# Fitting a helical minibinder to a mixed polar and nonpolar surface

A site that mixes hydrocarbon side chains with hydroxyls and charges poses a double problem: a binder has to cover the nonpolar surface while finding partners for any polar groups it takes out of water. The site studied here, on the tRNA (guanine(37)-N1)-methyltransferase-like protein of Bombus, set leucine, isoleucine and valine beside serine and lysine.

Target sequence: MSSLLVPLESVRGMKCLDRTAFTTTVELPFLKTRGVALSKIIPIVKKYLFKVRNFKPVQSADNETIIYLDPKLIKTIEEFVESEKNQLLGMYEQFGTTKITLKYDNWQSYQILRSILPEEIEVPTSYSVVGHILHLNLRDAHLPYKALIGQVYLDMVPNAIKILLQQ

Starting minibinder, 77 residues: DEEDEEGLSPEEKEILKALQKELGKGYGASAKKVKKLFKKAKKSPNSKVLVKVLENLNKAAEKDPDFREILLELLLQ

This is the structural model for those sequences.
Amino acid sequence: MSSLLVPLESVRGMKCLDRTAFTTTVELPFLKTRGVALSKIIPIVKKYLFKVRNFKPVQSADNETIIYLDPKLIKTIEEFVESEKNQLLGMYEQFGTTKITLKYDNWQSYQILRSILPEEIEVPTSYSVVGHILHLNLRDAHLPYKALIGQVYLDMVPNAIKILLQQ
Amino acid sequence: DEEDEEGLSPEEKEILKALQKELGKGYGASAKKVKKLFKKAKKSPNSKVLVKVLENLNKAAEKDPDFREILLELLLQ
Repeated sequence: MSSLLVPLESVRGMKCLDRTAFTTTVELPFLKTRGVALSKIIPIVKKYLFKVRNFKPVQSADNETIIYLDPKLIKTIEEFVESEKNQLLGMYEQFGTTKITLKYDNWQSYQILRSILPEEIEVPTSYSVVGHILHLNLRDAHLPYKALIGQVYLDMVPNAIKILLQQ
Repeated sequence: DEEDEEGLSPEEKEILKALQKELGKGYGASAKKVKKLFKKAKKSPNSKVLVKVLENLNKAAEKDPDFREILLELLLQ
């Protein structure tokens, strides 16, 4: 998971979940290529891909492919290792940066809860799913955030339709 | 092609034949079968098998967005 989705101070202390508060804009480096086989270019850049939940870092239409990279790993073409720079010669039309919008669904539950909970309160990370019920153990410090914590896990854990909050 | 199969064991040739048959189905193709064949090719000690599988997948992906998504999924594993 990319660290670009670090804790948002603006949501600290939230008790009622406002999903729109997690919308943010990030600037990503990208490669644009045309007419180059994916099996040739993807292996070269795979380790630098911008990897976040529900985001496709390789997007294509009409023989054109845009490959989004993680700015914490590669910001300029010169930061590739020399062998990679040599392999990439002639394989892309453009290296640039562009802004993309990330939303609530692009965050992991840990990132959301770390942003909301005061720093002294640990994020509850142990859960299990039995059938369609998500079981989550909460400490006393979590109780003011109980409903919000439950909703975040229900949003993020696949196939869960109910949550059981235990102490 | 005969030259494309040179140096392949009967099992390796079957991987390519099965892949070419599956890719030829178009909308009727099974993503699960294609992925299974790719995994078999990837495990082969003969690197020619994977190269030929990728060549077939690249050609299919140029013509069909469904195979393009399958190829991307396989490359990003």

The binder's third and fourth helices faced a target helix carrying L38, S39, I42 and K46, a strand carrying V58 and S60, and nearby loops. Each step tested one substitution against the baseline, the best design up to that point. All structures and outcomes were computed from predicted interfaces rather than measured.

## 1. L to I at position 72

Binder L72, in the fourth helix, lay against target L38 and V58. The binder was modified by placing isoleucine here, and its predicted affinity rose. I72 kept the same partners, so the contacts alone did not explain the gain; its different branching may have fitted them more closely. I72 entered the baseline.

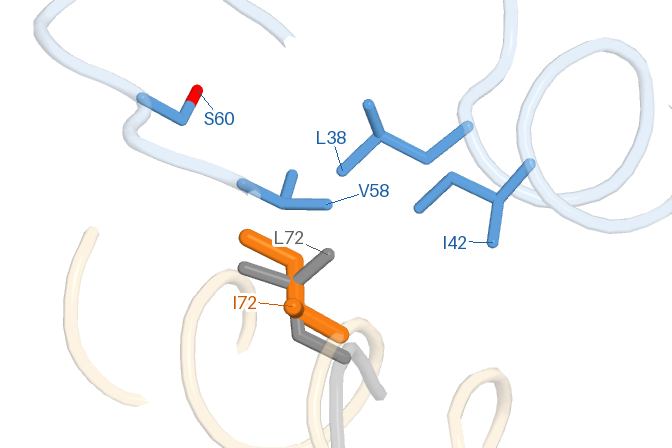
L to I at position 72, with the old side chain in gray, the new one in orange and target L38, I42, V58 and S60 in blue. Throughout, dashed lines are the polar contacts of just the one model drawn; a bond that most other predictions lack is treated as absent in the text.

## 2. L to P at position 75

Binder L75 touched target L38, S39 and I42 and made a backbone hydrogen bond to target K46. Checked in silico, proline looked like a severe downgrade. No reliable binding arrangement emerged. Proline lacks the amide hydrogen that a helix uses, so it probably distorted the fourth helix while also removing leucine's nonpolar reach. L75 stayed.

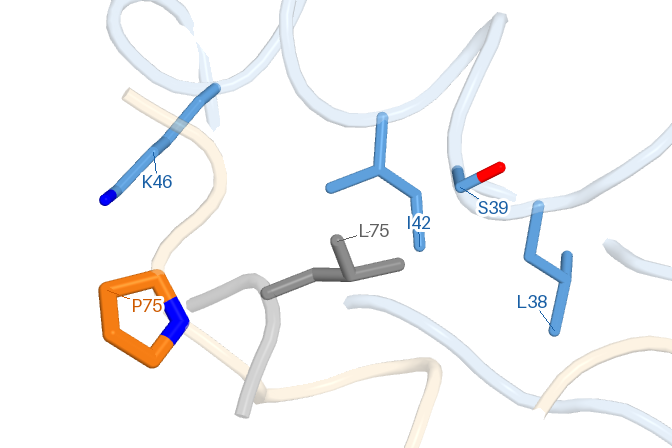
L to P at position 75, overlaid on the earlier design's pose, with target L38, S39, I42 and K46.

## 3. N to H at position 58

Binder N58, in the third helix, hydrogen-bonded to target S39. Taken on its own, histidine appeared to strongly disfavor binding in the prediction. The variant could not be placed on the target with confidence, perhaps because the ring was too bulky to meet the serine as the amide had. The baseline was unchanged.

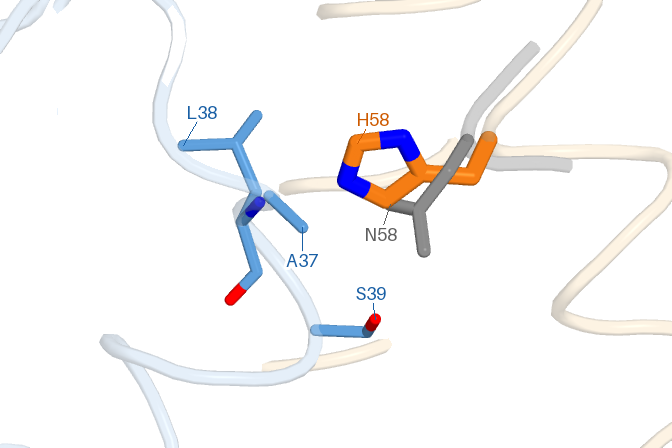
N to H at position 58, beside target A37, L38 and S39.

## 4. L to Y at position 76

Binder L76, at the end of the fourth helix, rested on target V58. With tyrosine, predicted affinity was greatly diminished versus the baseline. The modelled complex was too uncertain to assign contacts, although a long, hydroxyl-tipped ring plausibly suited this nonpolar spot less well than leucine. The substitution was dropped.

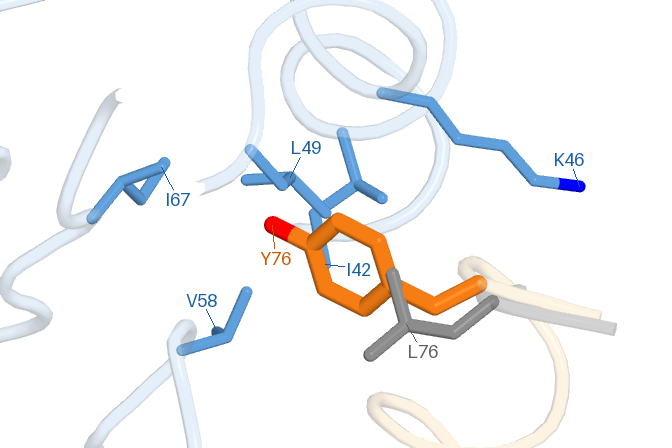
L to Y at position 76, superimposed on the earlier design's pose, with target I42, K46, L49, V58 and I67.

## 5. I to Y at position 72

Binder I72 bridged target L38 and V58. Tyrosine was introduced in its place, and computed affinity fell sharply. No dependable pose was found. Since leucine and isoleucine had both been accommodated, the space between the target's helix and strand was probably too tight for tyrosine. I72 remained.

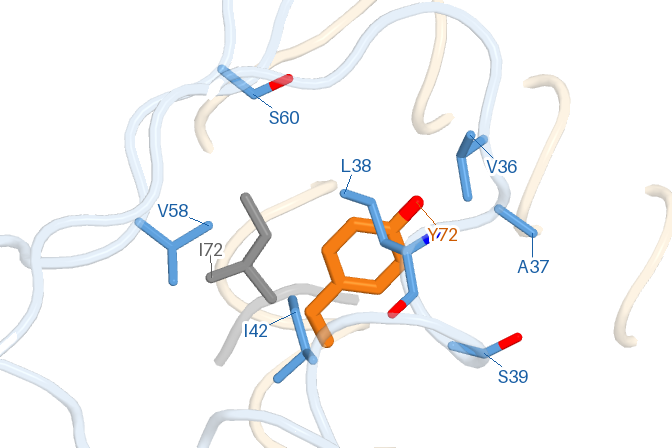
I to Y at position 72, laid onto the earlier design's pose, among target residues including L38, I42, V58 and S60.

## 6. L to Y at position 71

Binder L71, in the fourth helix, leaned on target L38. Tested computationally, tyrosine looked like a wash. Y71 still met L38; elsewhere, binder I72 gained contact with target I42, while binder L75 lost its backbone hydrogen bond to target K46. This position seemed to have room for a ring, and the gain and loss may have cancelled. The baseline kept L71.

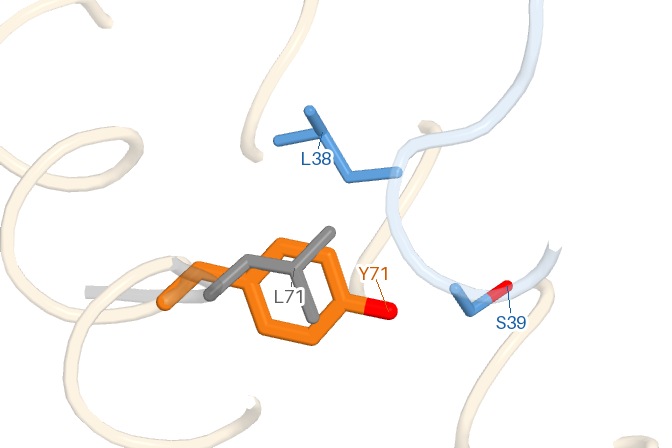
L to Y at position 71, with target L38 and S39.

## 7. L to V at position 54

Binder L54, in the third helix, sat against target S39. By itself, valine appeared to disfavor binding in the model. V54 only grazed the serine, which suggested that a side chain one carbon shorter could not span the gap. Leucine was kept.

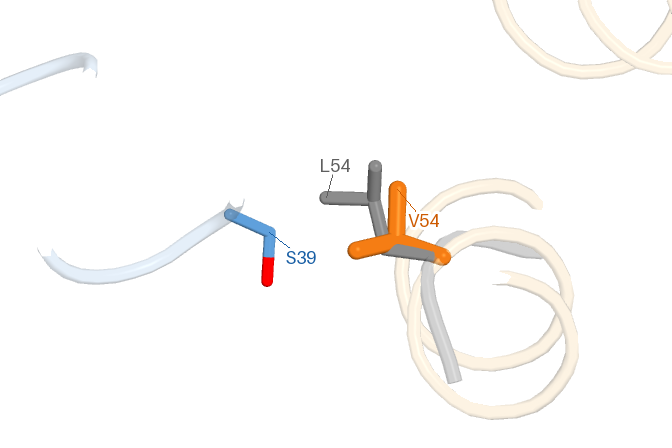
L to V at position 54, opposite target S39.

## 8. L to F at position 50

Binder L50, also in the third helix, had no consistent contact with the target. With phenylalanine, predicted affinity improved over the baseline. F50 had no lasting target partner either, so the contacts left this gain unexplained. One possibility was that the ring steadied the binder's own helices. F50 was carried forward alongside I72.

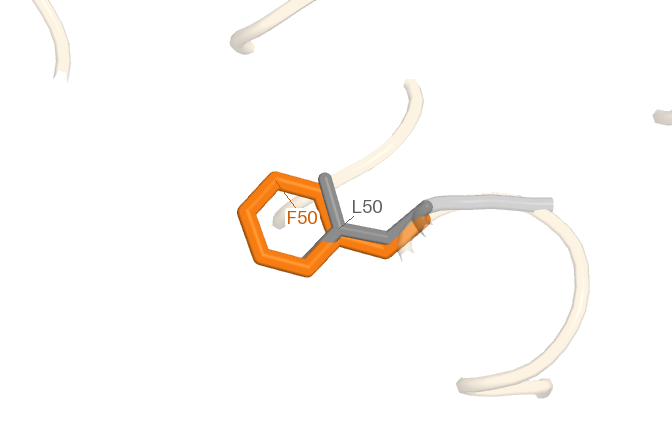
L to F at position 50, with no target residue near enough to be drawn.

## 9. L to Q at position 76

Binder L76 still contacted target V58. The binder was given glutamine here, and its modelled affinity fell. Q76 lay against target L49 instead. Binder N58 lost contact with target A37, binder L75 lost its backbone hydrogen bond to target K46, and binder K42 came near that same positively charged lysine. Lost nonpolar packing and charge repulsion may both have contributed. L76 was retained.

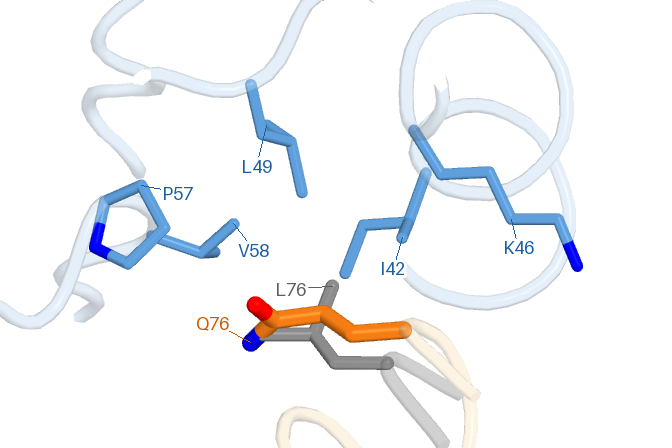
L to Q at position 76, with target I42, K46, L49, P57 and V58.

## 10. L to F at position 54

The partner of binder L54 was again target S39. Checked in silico, phenylalanine looked like a major downgrade. The prediction gave no trustworthy docking arrangement. Read together with valine, this suggested a narrow size window, in which valine fell short and phenylalanine crowded the interface. L54 stayed.

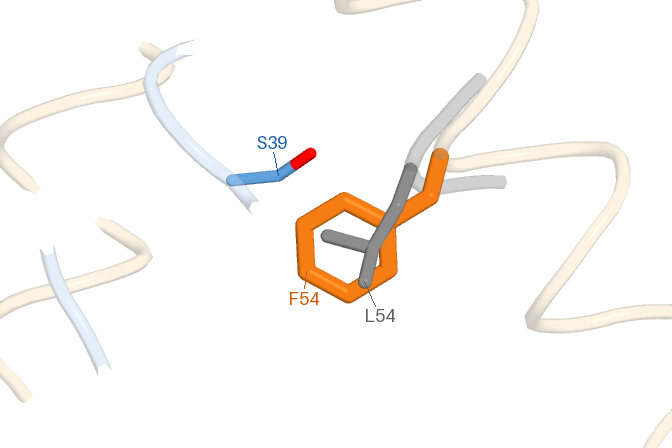
L to F at position 54, next to target S39.

## 11. N to I at position 58

In this baseline, binder N58 touched target A37 and hydrogen-bonded to the backbone and side chain of target S39. Taken alone, isoleucine was predicted to disfavor binding heavily. The binder's placement became uncertain. A hydrocarbon side chain cannot form hydrogen bonds, so it would probably have left the serine's polar groups without a partner. It was not adopted.

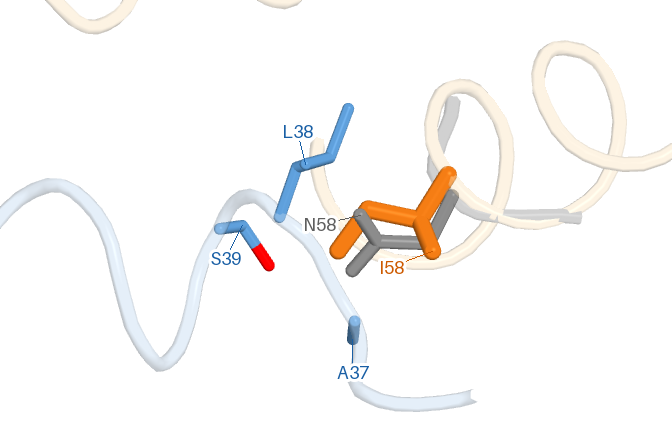
N to I at position 58, overlaid on the earlier design's pose, with target A37, L38 and S39.

## 12. R to N at position 68

Binder R68, in the fourth helix, lay along target S60. With asparagine, computed affinity was diminished relative to the baseline. N68 hydrogen-bonded to S60, but binder L71 came off target L38, and binder L76 moved from target V58 to L49. The new bond apparently did not repay the disturbed packing along the helix. R68 remained.

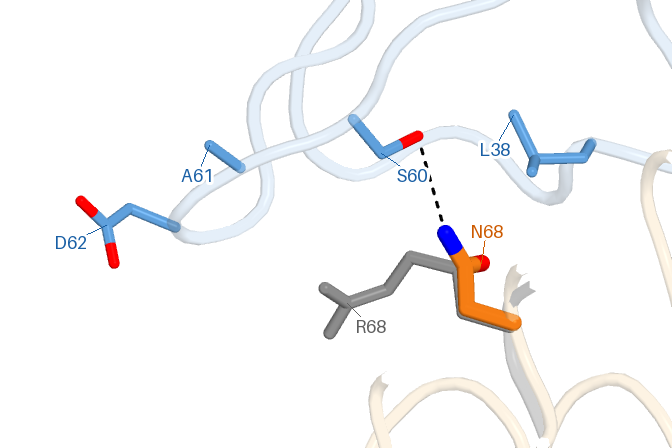
R to N at position 68, with target L38, S60, A61 and D62.

## 13. N to D at position 58

Binder N58 still rested on target A37 and hydrogen-bonded to the backbone and hydroxyl of target S39. The binder was modified with aspartate, and its predicted affinity rose sharply. D58 preserved these interactions and also packed against S39.

Aspartate has nearly the shape of asparagine, but its charged carboxylate is a stronger hydrogen-bond acceptor. That probably suited the start of the target helix, where backbone NH groups lack helical partners and carry partial positive charge. Neither histidine nor isoleucine offered this combination of shape and chemistry. D58 joined the baseline.

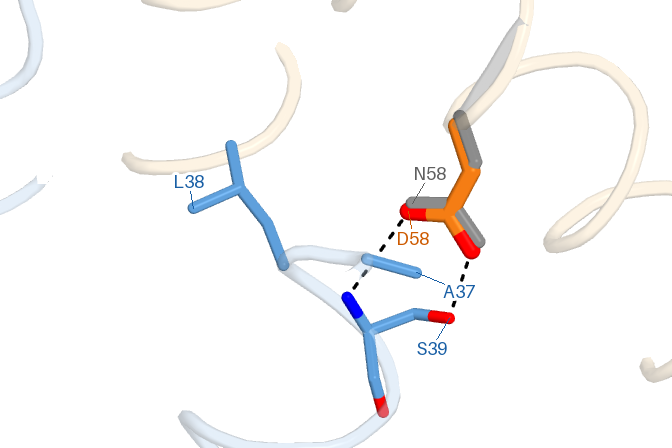
N to D at position 58, beside target A37, L38 and S39.

## 14. E to D at position 73

Binder E73, in the fourth helix, made no persistent contact with the target. Evaluated computationally, aspartate looked like an even trade. D73 likewise found no regular partner, so shortening the side chain while keeping its charge presumably changed little at the interface. The baseline kept E73.

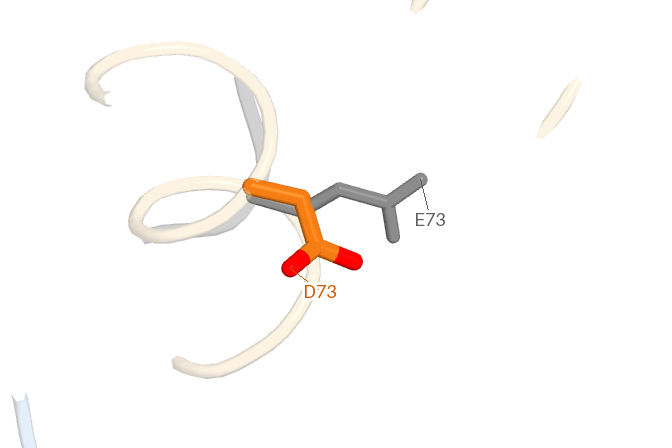
E to D at position 73, with no target residue close enough to show.

## 15. D to E at position 58

Binder D58 packed against target A37 and S39 and hydrogen-bonded to the serine's backbone and side chain. On its own, glutamate appeared to disfavor binding in the prediction. E58 kept those hydrogen bonds and the A37 contact, and even bonded to the backbone of target L38. However, it no longer packed against S39, and binder L75 lost its backbone bond to target K46. The extra methylene may have nudged the binder out of position. D58 stayed.

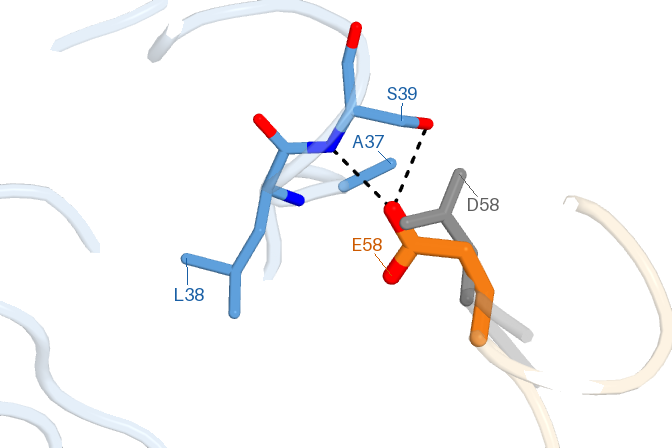
D to E at position 58, with target A37, L38 and S39.

## 16. L to F at position 75

Binder L75 covered target L38, S39 and I42, with a backbone hydrogen bond to target K46. With phenylalanine, predicted affinity dropped far below the baseline. F75 lost L38 while keeping its other partners, and binder D58 stopped packing against target S39. The flat ring probably could not follow this surface as leucine did. L75 was kept.

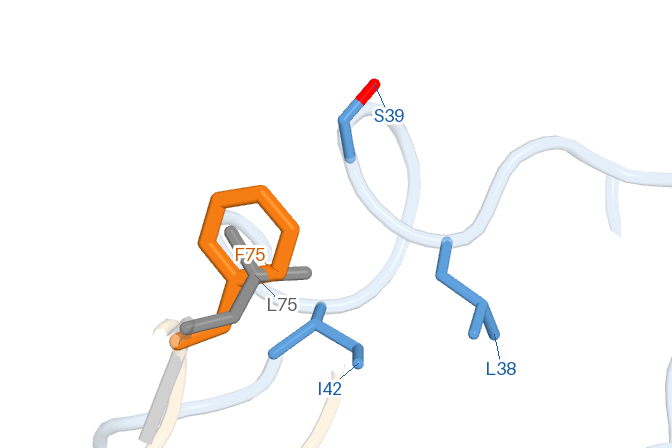
L to F at position 75, against target L38, S39 and I42.

## 17. L to Y at position 76

Binder L76 touched target V58, as in step 4, but the baseline now included F50 and D58. Tyrosine was introduced again, and modelled affinity fell steeply. This time contacts could be assigned: Y76 reached target L49, P57 and V58, while binder L75 lost its backbone hydrogen bond to target K46. Glutamine here had broken the same bond, suggesting that both replacements shifted the end of the helix. L76 remained.

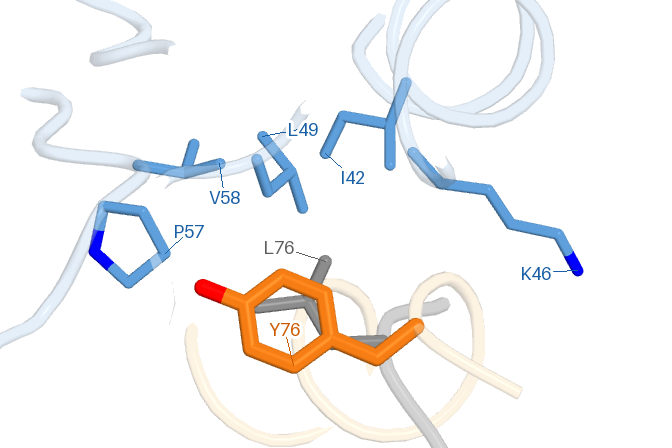
L to Y at position 76, with target I42, K46, L49, P57 and V58.

## The final design and what the target wants

The best design came from step 13 and combined L to F at position 50, N to D at position 58 and L to I at position 72. It was predicted to bind far better than the starting design, with a confidently modelled interface.

Final sequence: DEEDEEGLSPEEKEILKALQKELGKGYGASAKKVKKLFKKAKKSPNSKVFVKVLENLDKAAEKDPDFREILIELLLQ

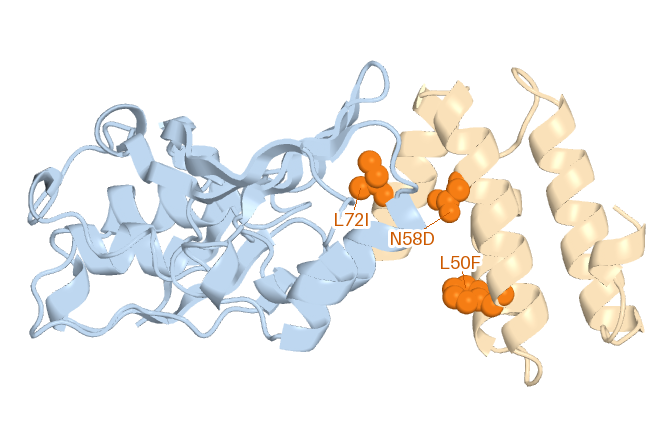
The whole final complex, with the target in pale blue, the binder in pale orange and the side chains that differ from the start as orange spheres.

The predictions favored a short, negatively charged hydrogen-bond acceptor at binder position 58, facing target S39. Aspartate did best, ahead of asparagine and the longer glutamate, while histidine and isoleucine fared very poorly.

Around this polar anchor, they favored medium-sized aliphatic side chains: binder L54 on target S39, I72 across target L38 and V58, L75 over target L38, S39 and I42, and L76 on target V58. Binder position 71 accepted either leucine or tyrosine against target L38. Arginine was preferred to asparagine at binder position 68, beside target S60, and binder F50 helped without a steady target contact. Backbone hydrogen bonds from binder L75 and Q77 to target K46 completed the interface.

The changes to avoid, by these predictions, were aromatic rings at binder positions 54, 72, 75 and 76, a shorter side chain at 54, proline at 75 and a polar amide at 76. An added hydrogen bond or a wider contact did not guarantee improvement; the models favored side chains whose size and shape preserved the surrounding fit.